Scientist: The target is the two-component response regulator ORR3 from indica rice: MSTKTVPEPEPHVLAVDDSIVDRTVISRLLRSSKYRVTTVDSGKRALEVLSLDRNVHMIITDYCMPEMTGFDLLKRVKESAELKEIPVVLMSSENSPTRIRRCLEEGAEDFLIKPVRPSDVSRLCNRVIMK

The starting binder is a 125-residue nanobody: QVQLQESGGGLVQAGGSLRLSCAASGRTVEDYATGWYRQAPGKEREFVATIRVGKRTKYADSVKGRFTISRDNAKNTVYLQMNSLKPEDTAVYYCAAGPLGGGRRYDRPEEYDYWGQGTQVTVSS

Folding the sequences together gives this model.
Amino acid sequence: MSTKTVPEPEPHVLAVDDSIVDRTVISRLLRSSKYRVTTVDSGKRALEVLSLDRNVHMIITDYCMPEMTGFDLLKRVKESAELKEIPVVLMSSENSPTRIRRCLEEGAEDFLIKPVRPSDVSRLCNRVIMK
Amino acid sequence: QVQLQESGGGLVQAGGSLRLSCAASGRTVEDYATGWYRQAPGKEREFVATIRVGKRTKYADSVKGRFTISRDNAKNTVYLQMNSLKPEDTAVYYCAAGPLGGGRRYDRPEEYDYWGQGTQVTVSS
Repeated sequence: MSTKTVPEPEPHVLAVDDSIVDRTVISRLLRSSKYRVTTVDSGKRALEVLSLDRNVHMIITDYCMPEMTGFDLLKRVKESAELKEIPVVLMSSENSPTRIRRCLEEGAEDFLIKPVRPSDVSRLCNRVIMK
Repeated sequence: QVQLQESGGGLVQAGGSLRLSCAASGRTVEDYATGWYRQAPGKEREFVATIRVGKRTKYADSVKGRFTISRDNAKNTVYLQMNSLKPEDTAVYYCAAGPLGGGRRYDRPEEYDYWGQGTQVTVSS
């Protein structure tokens, strides 16, 4: 019988997506891989979480969100001296090479095309979190 | 579709230099990861270097410090500058292009969809 008593247990992922369906899917995939997950439904709420708790090992965000896109969130994180080292991964249902390139140029760690599969999450997290 | 054409191979003495070019047509090199691989007779194809958008490069340990990969977006071309060449560098050199993103590891050949036909590099003692 194992317990959750280790002071620094699973790595923490902040998942950002305004779609309740997509947010639920990514949260389930990450938790099944033993990550601690905080989910929020907007970029502004993501920034609120980050202002209170900087123990986030990866941010994964949808690109297309009202008011603050995943790209806007990426820029805010990478412009912050306190947050810029946190890897940011974007998700989108649109496979646009130009959009992908722009995100990577702005410092995104990676870009995933929806639907995101368990193997995508495993490869990504092993490379990004478990370095 | 992406078509890749390598050039710049040849015969060179040990200690010499060569610059390989990988010219792309069909799509811009900015939208792809580009890698260089090499294959000596009787050996498996081995990773040499890769470049993708930004300054994200990676090199095989055997060439680190001697080879430099770079990209010229205006000419739609990726280069491999090879300095301090050794006889062990003798091989056919291939360039390859693959999509960005998707959690891909670009030191793996299966991540690349398009391959050139190769250019021979021969390093003599």

How does it sit on the target?

Colleague: All the structures and binding effects here are computed, and none has been checked by experiment. Numbering is sequential along each chain and follows no antibody scheme.

In CDR1, binder D31 rests on target P97 and forms a salt bridge with target R101. Binder E30 also lies against that arginine, near the like charge of target E105. In CDR2, V53 contacts target L104 and E105, R56 hydrogen-bonds to the backbone of target A108, and R52 sits near target R127. In CDR3, L100 nestles against target I100, R101 and L104. The backbone of binder G102 hydrogen-bonds to target D110, R123 and the F111 backbone, and that of binder G103 to target D110. This design is our first template.

Scientist: Explain briefly how the mutation L100M changes binding.

Colleague: It is predicted to erode binding. Leucine fits against target I100, R101 and L104, whereas methionine leaves no reliable pose. Both are hydrophobic, so leucine's branched shape may be what suits this helix. L100 stays.

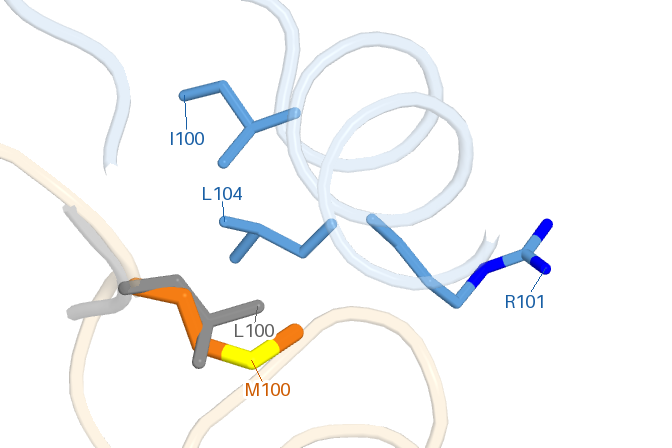
L100M beside target I100, R101 and L104, with the old side chain gray, the new one orange and target residues blue. Only one of the repeated predictions is pictured each time, with dashes for its possible hydrogen bonds; the discussion ignores those that don't recur across predictions.

Scientist: Is it true that G101Y/G102M/R104Y would leave binding unaffected?

Colleague: No, predicted binding drops, so the template stands. Binder G101 and R104 only graze the target, but G102 pairs with the backbone of target F111. The variant cannot be placed with confidence. Replacing glycines may hinder that close approach, though no single mutation can be blamed.

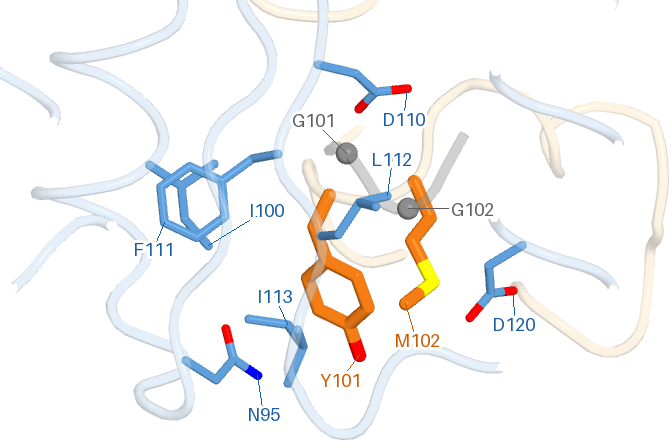
G102M and G101Y with target residues including I100, D110, F111 and L112.

Scientist: Imagine the template with E30W/D31Q/G103R. How would its affinity compare?

Colleague: Predicted affinity is far lower, and none of these is kept. Binder E30 and D31 normally meet target R101, while G103 bonds to target D110. The new pose is uncertain. Losing both acids beside an arginine could be costly, but so could the added bulk.

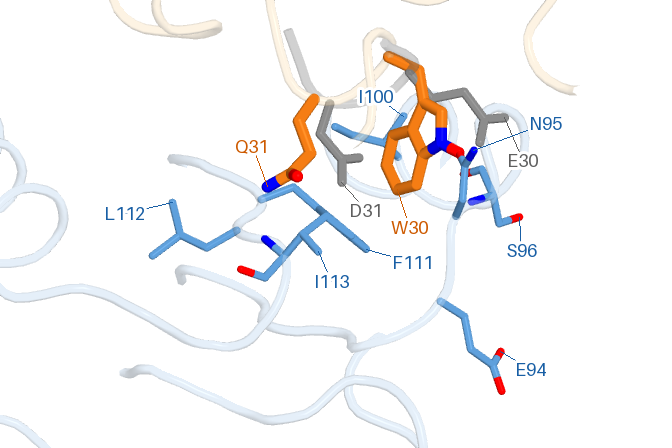
E30W and D31Q, with the old binder laid onto the new pose, near target residues including E94, N95, I100 and F111.

Scientist: If L100W were the only difference, would binding remain the same?

Colleague: No, it is expected to decrease, so leucine stays. Tryptophan yields no dependable pose, and its broad ring may not fit where leucine meets target I100, R101 and L104.

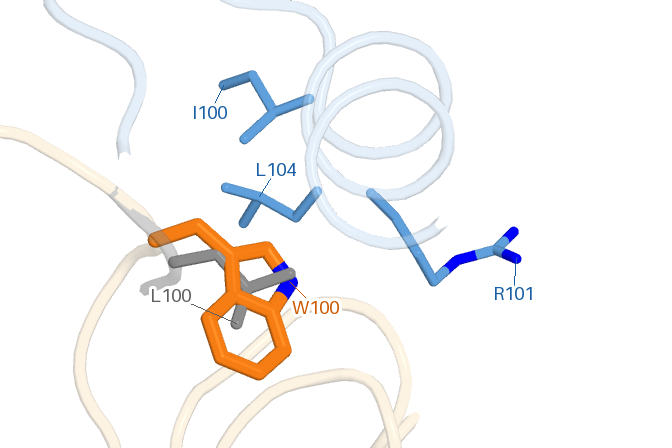
L100W beside target I100, R101 and L104.

Scientist: What does R56V do to binding?

Colleague: It leaves predicted binding about as is. Valine loses the hydrogen bond to target A108. Other contacts shift too: target R123 loses its bond to binder G102 but gains a salt bridge with binder E111. The changes may offset one another, or the A108 bond may matter little. The template keeps R56.

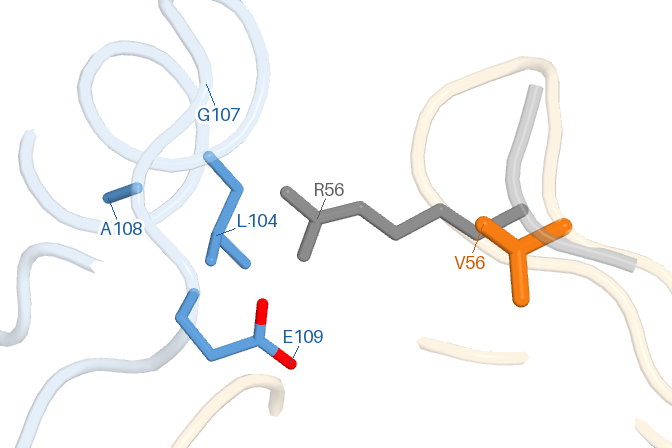
R56V with target L104, G107, A108 and E109.

Scientist: Would G103Q leave binding unaffected?

Colleague: No, binding is predicted to rise. Glycine offers only a backbone hydrogen bond to target D110. Glutamine keeps it, lies against target R123 and L124, and hydrogen-bonds to the backbones of target D120 and L124. Filling that space apparently outweighs a lost bond between binder G102 and target R123. G103Q enters the template.

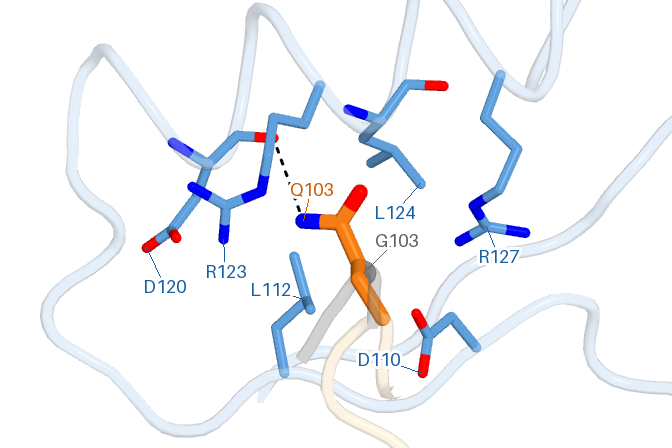
G103Q among target D110, L112, D120, R123, L124 and R127.

Scientist: Picture this new template with D31M. How does its affinity compare?

Colleague: It is computed to be far lower. Aspartate now touches target P97 and T98, hydrogen-bonds to T98 and pairs with the charge of target R101. Methionine gives no trustworthy pose, plausibly because it cannot replace those polar interactions. D31 stays.

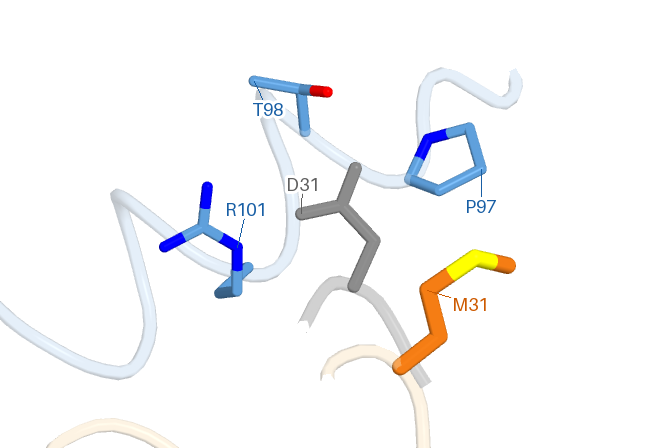
D31M beside target P97, T98 and R101.

Scientist: With E30S as the only change, would binding stay the same?

Colleague: No, modeled binding decreases, and the mutation is dropped. In this template, glutamate rests on target R101 and forms a salt bridge with it. Short, neutral serine hardly reaches it, and a new hydrogen bond from binder Q103 to target R127 apparently cannot compensate.

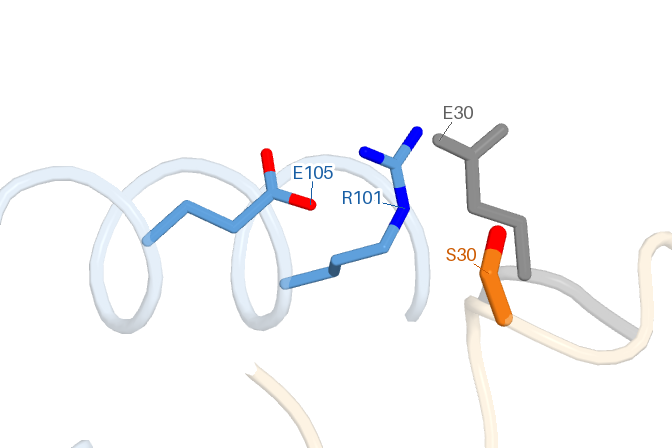
E30S beside target R101 and E105.

Scientist: How does E30R change binding?

Colleague: It boosts predicted binding and joins the template. Arginine still lies against target R101, now as a like charge, and forms a salt bridge with target E105. Glutamate and arginine each have the reach and the charged partner that serine lacks, though the contacts alone don't show why arginine does better.

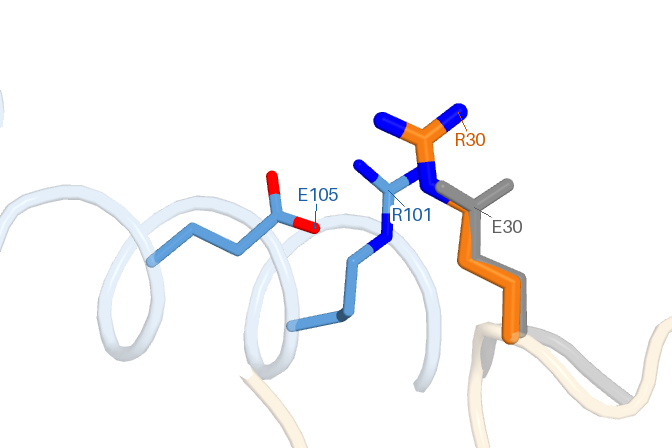
E30R beside target R101 and E105.

Scientist: Is it true that G101R would make no difference?

Colleague: No, binding is expected to fall sharply. The binder's glycine skims target L104, D110 and F111, and with arginine no convincing pose emerges. The loop may need glycine's small size or backbone freedom, and the template retains it.

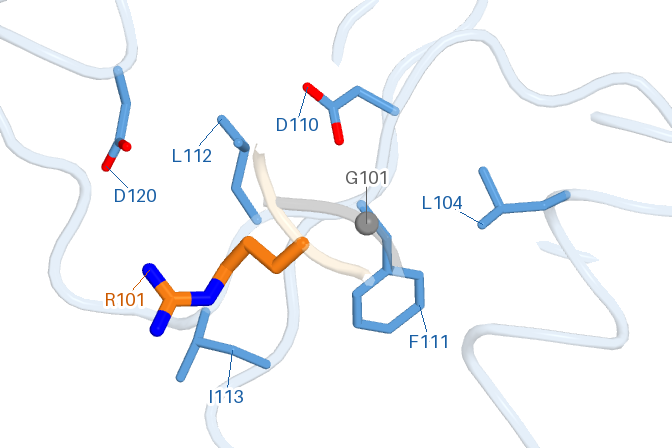
Binder G101R with target residues including L104, D110, F111 and L112.

Scientist: Imagine a version differing only by Y32W. How would its affinity compare?

Colleague: Predicted affinity is much lower, so Y32 stays. Tyrosine only brushes target P97, yet tryptophan leaves the pose unresolved. That light contact doesn't explain so large a loss; perhaps the bigger ring disturbs the binder's loops.

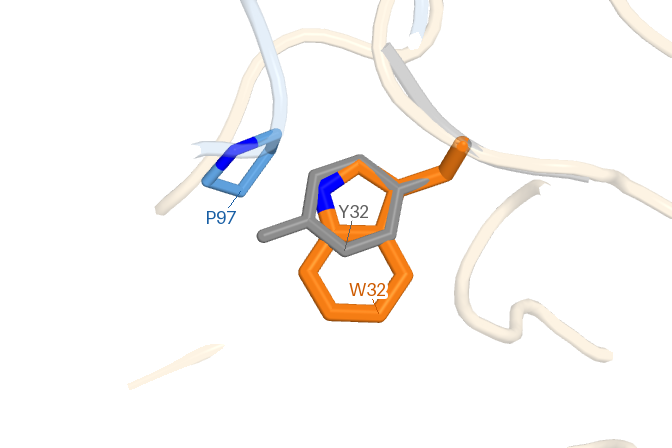
Y32W beside target P97.

Scientist: If a step made just R52Y/K55D/Q103L, would binding remain the same?

Colleague: No, it is predicted to increase, and all three are carried forward. Binder positions 52 and 55 make no lasting target contact before or after. At 103, leucine gives up glutamine's side-chain hydrogen bonds but sits against target L112, D120, R123 and L124, with its backbone bonded to D110 and R123. A nonpolar side chain plausibly suits the two target leucines, although this step doesn't isolate its effect.

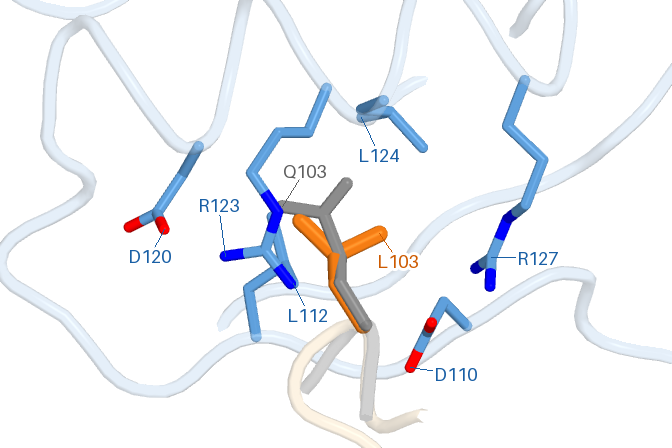
Q103L among target D110, L112, D120, R123, L124 and R127.

Scientist: Briefly, how does L103I affect binding?

Colleague: Modeled binding is essentially unchanged. Isoleucine covers the same target L112, D120, R123 and L124, and keeps the backbone bond to D110 while losing the one to R123. The patch seems to accept either shape. The template keeps leucine.

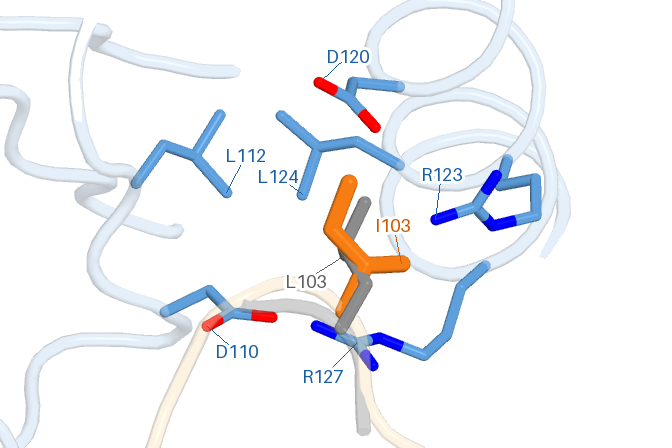
L103I among target D110, L112, D120, R123, L124 and R127.

Scientist: Is binding unaffected by E111D?

Colleague: Not quite: it is predicted to rise slightly, so E111D is adopted. Neither acid holds a steady contact with the target here, which leaves the small gain unexplained.

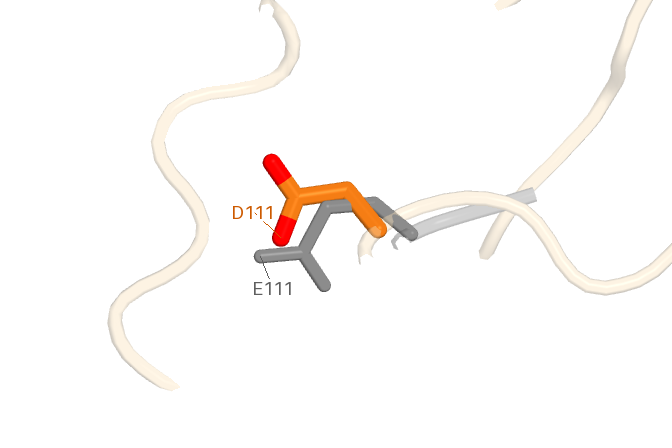
E111D, with no target residue close enough to be drawn.

Scientist: Suppose the template carried V53Y/G101L/L103Q. How would its affinity compare?

Colleague: Computed affinity is far lower, and the template stands. Binder Y53 keeps valine's contact with target L104 but loses E105. Binder L101 presses on target I100, which glycine only grazes, and binder Q103 gains hydrogen bonds but loses target L112. The backbone pairing of binder G102 with target F111 also disappears. That suggests a displaced loop, though the mutations' effects cannot be separated.

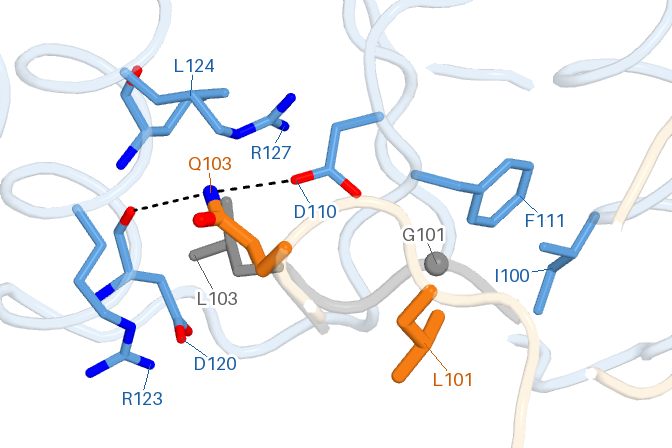
L103Q and G101L with target residues including I100, D110, F111, R123 and L124.

Scientist: If R104K were the sole change, would binding hold steady?

Colleague: No, a slight decrease is predicted, so arginine stays. It lightly touches target R127, while lysine brushes target R123 and R127, and binder L103 gains contact with target D110. The charge is preserved, and these contacts offer no clear reason for the dip.

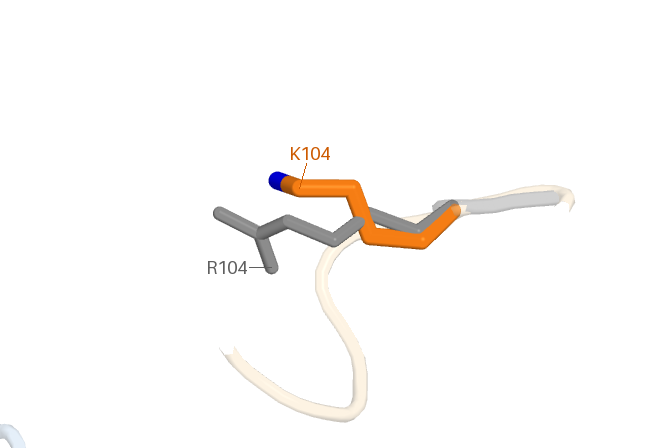
R104K, with no target residue close enough to be drawn.

Scientist: Explain what L100F does to binding.

Colleague: It severely erodes predicted binding and is not kept. Leucine rests on target R101 and L104, whereas the phenylalanine variant has no well-defined pose. Together with methionine and tryptophan, this suggests that the site needs a particular shape as well as hydrophobicity.

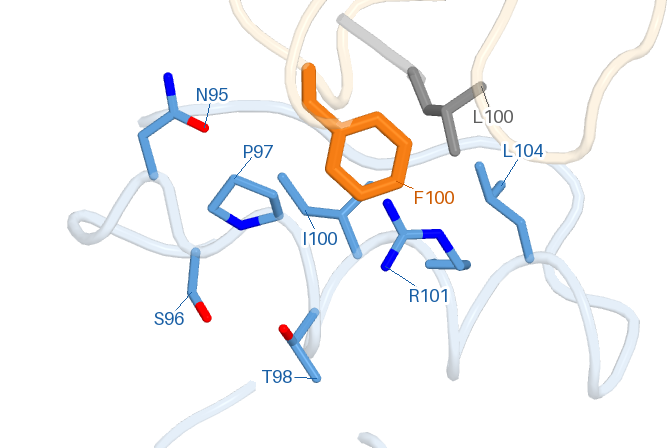
L100F with target residues including P97, I100, R101 and L104.

Scientist: Is it true that G54K would leave binding as it is?

Colleague: No, binding is expected to rise slightly. Glycine scarcely reaches target E105, while lysine lies against it. Their opposite charges may help, although no salt bridge is modeled. G54K joins the template.

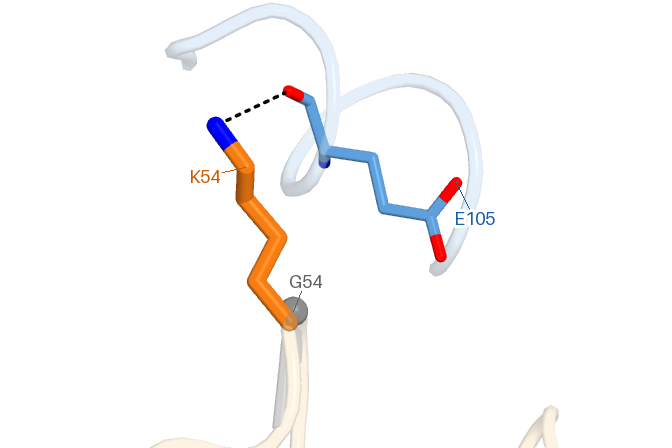
G54K beside target E105.

Scientist: Imagine R30E/D55K/L103V on that template. How would affinity compare?

Colleague: It is predicted to be lower, so the template is unchanged. Binder position 30 trades its salt bridge with target E105 for one with target R101, undoing an earlier favorable mutation. Binder position 55 still has no stable contact. Valine at 103 loses target L112, although the loop gains backbone bonds to target R123. Both the charge reversal and the shorter side chain could contribute.

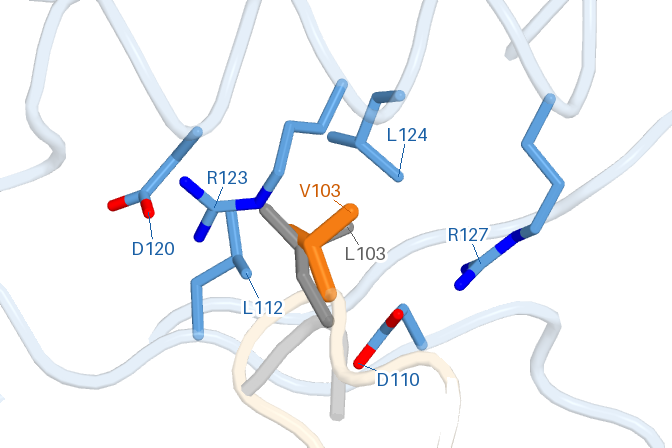
L103V among target D110, L112, D120, R123, L124 and R127.

Scientist: Which design is best overall?

Colleague: The one carrying E30R/R52Y/G54K/K55D/G103L/E111D relative to the start. Its predicted binding is far better, and its interface is modeled with confidence. Its sequence is: QVQLQESGGGLVQAGGSLRLSCAASGRTVRDYATGWYRQAPGKEREFVATIYVKDRTKYADSVKGRFTISRDNAKNTVYLQMNSLKPEDTAVYYCAAGPLGGLRRYDRPEDYDYWGQGTQVTVSS

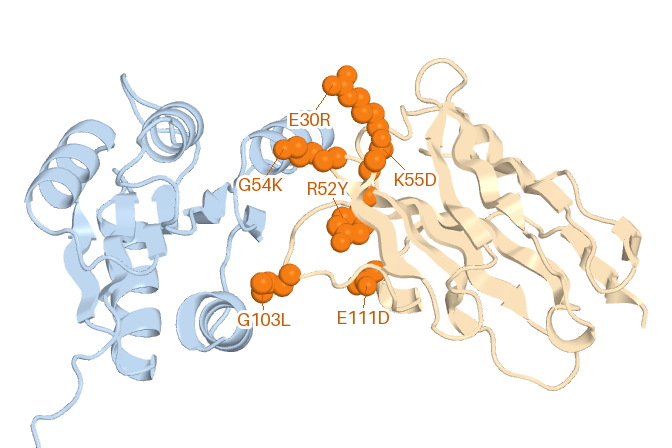
The whole final complex, with the target pale blue, the binder pale orange and side chains that differ from the start as orange spheres.

Scientist: What does this target want from a binder?

Colleague: Along the target helix from P97 to E105, the predictions favor matched charges around a closely fitted nonpolar contact. That means aspartate at binder 31 for target T98 and R101, arginine at binder 30 for target E105, and, for a small gain, lysine at binder 54 against the same acid. Binder L100 and V53 cover target L104, and binder Y32 rests on target P97.

At the target's strand, they favor glycines at binder 101 and 102, which probably let the loop's backbone bond to target D110 and F111, though 102 is never changed alone. Binder 103 does best with a side chain that reaches target L112 and L124. Glutamine improves on glycine, and the best-ranked designs carry leucine, with isoleucine comparable.

The predictions argue against methionine or large aromatics at binder 100, bulk at 101, tryptophan at 32, a short neutral residue at 30, and losing the acid at 31.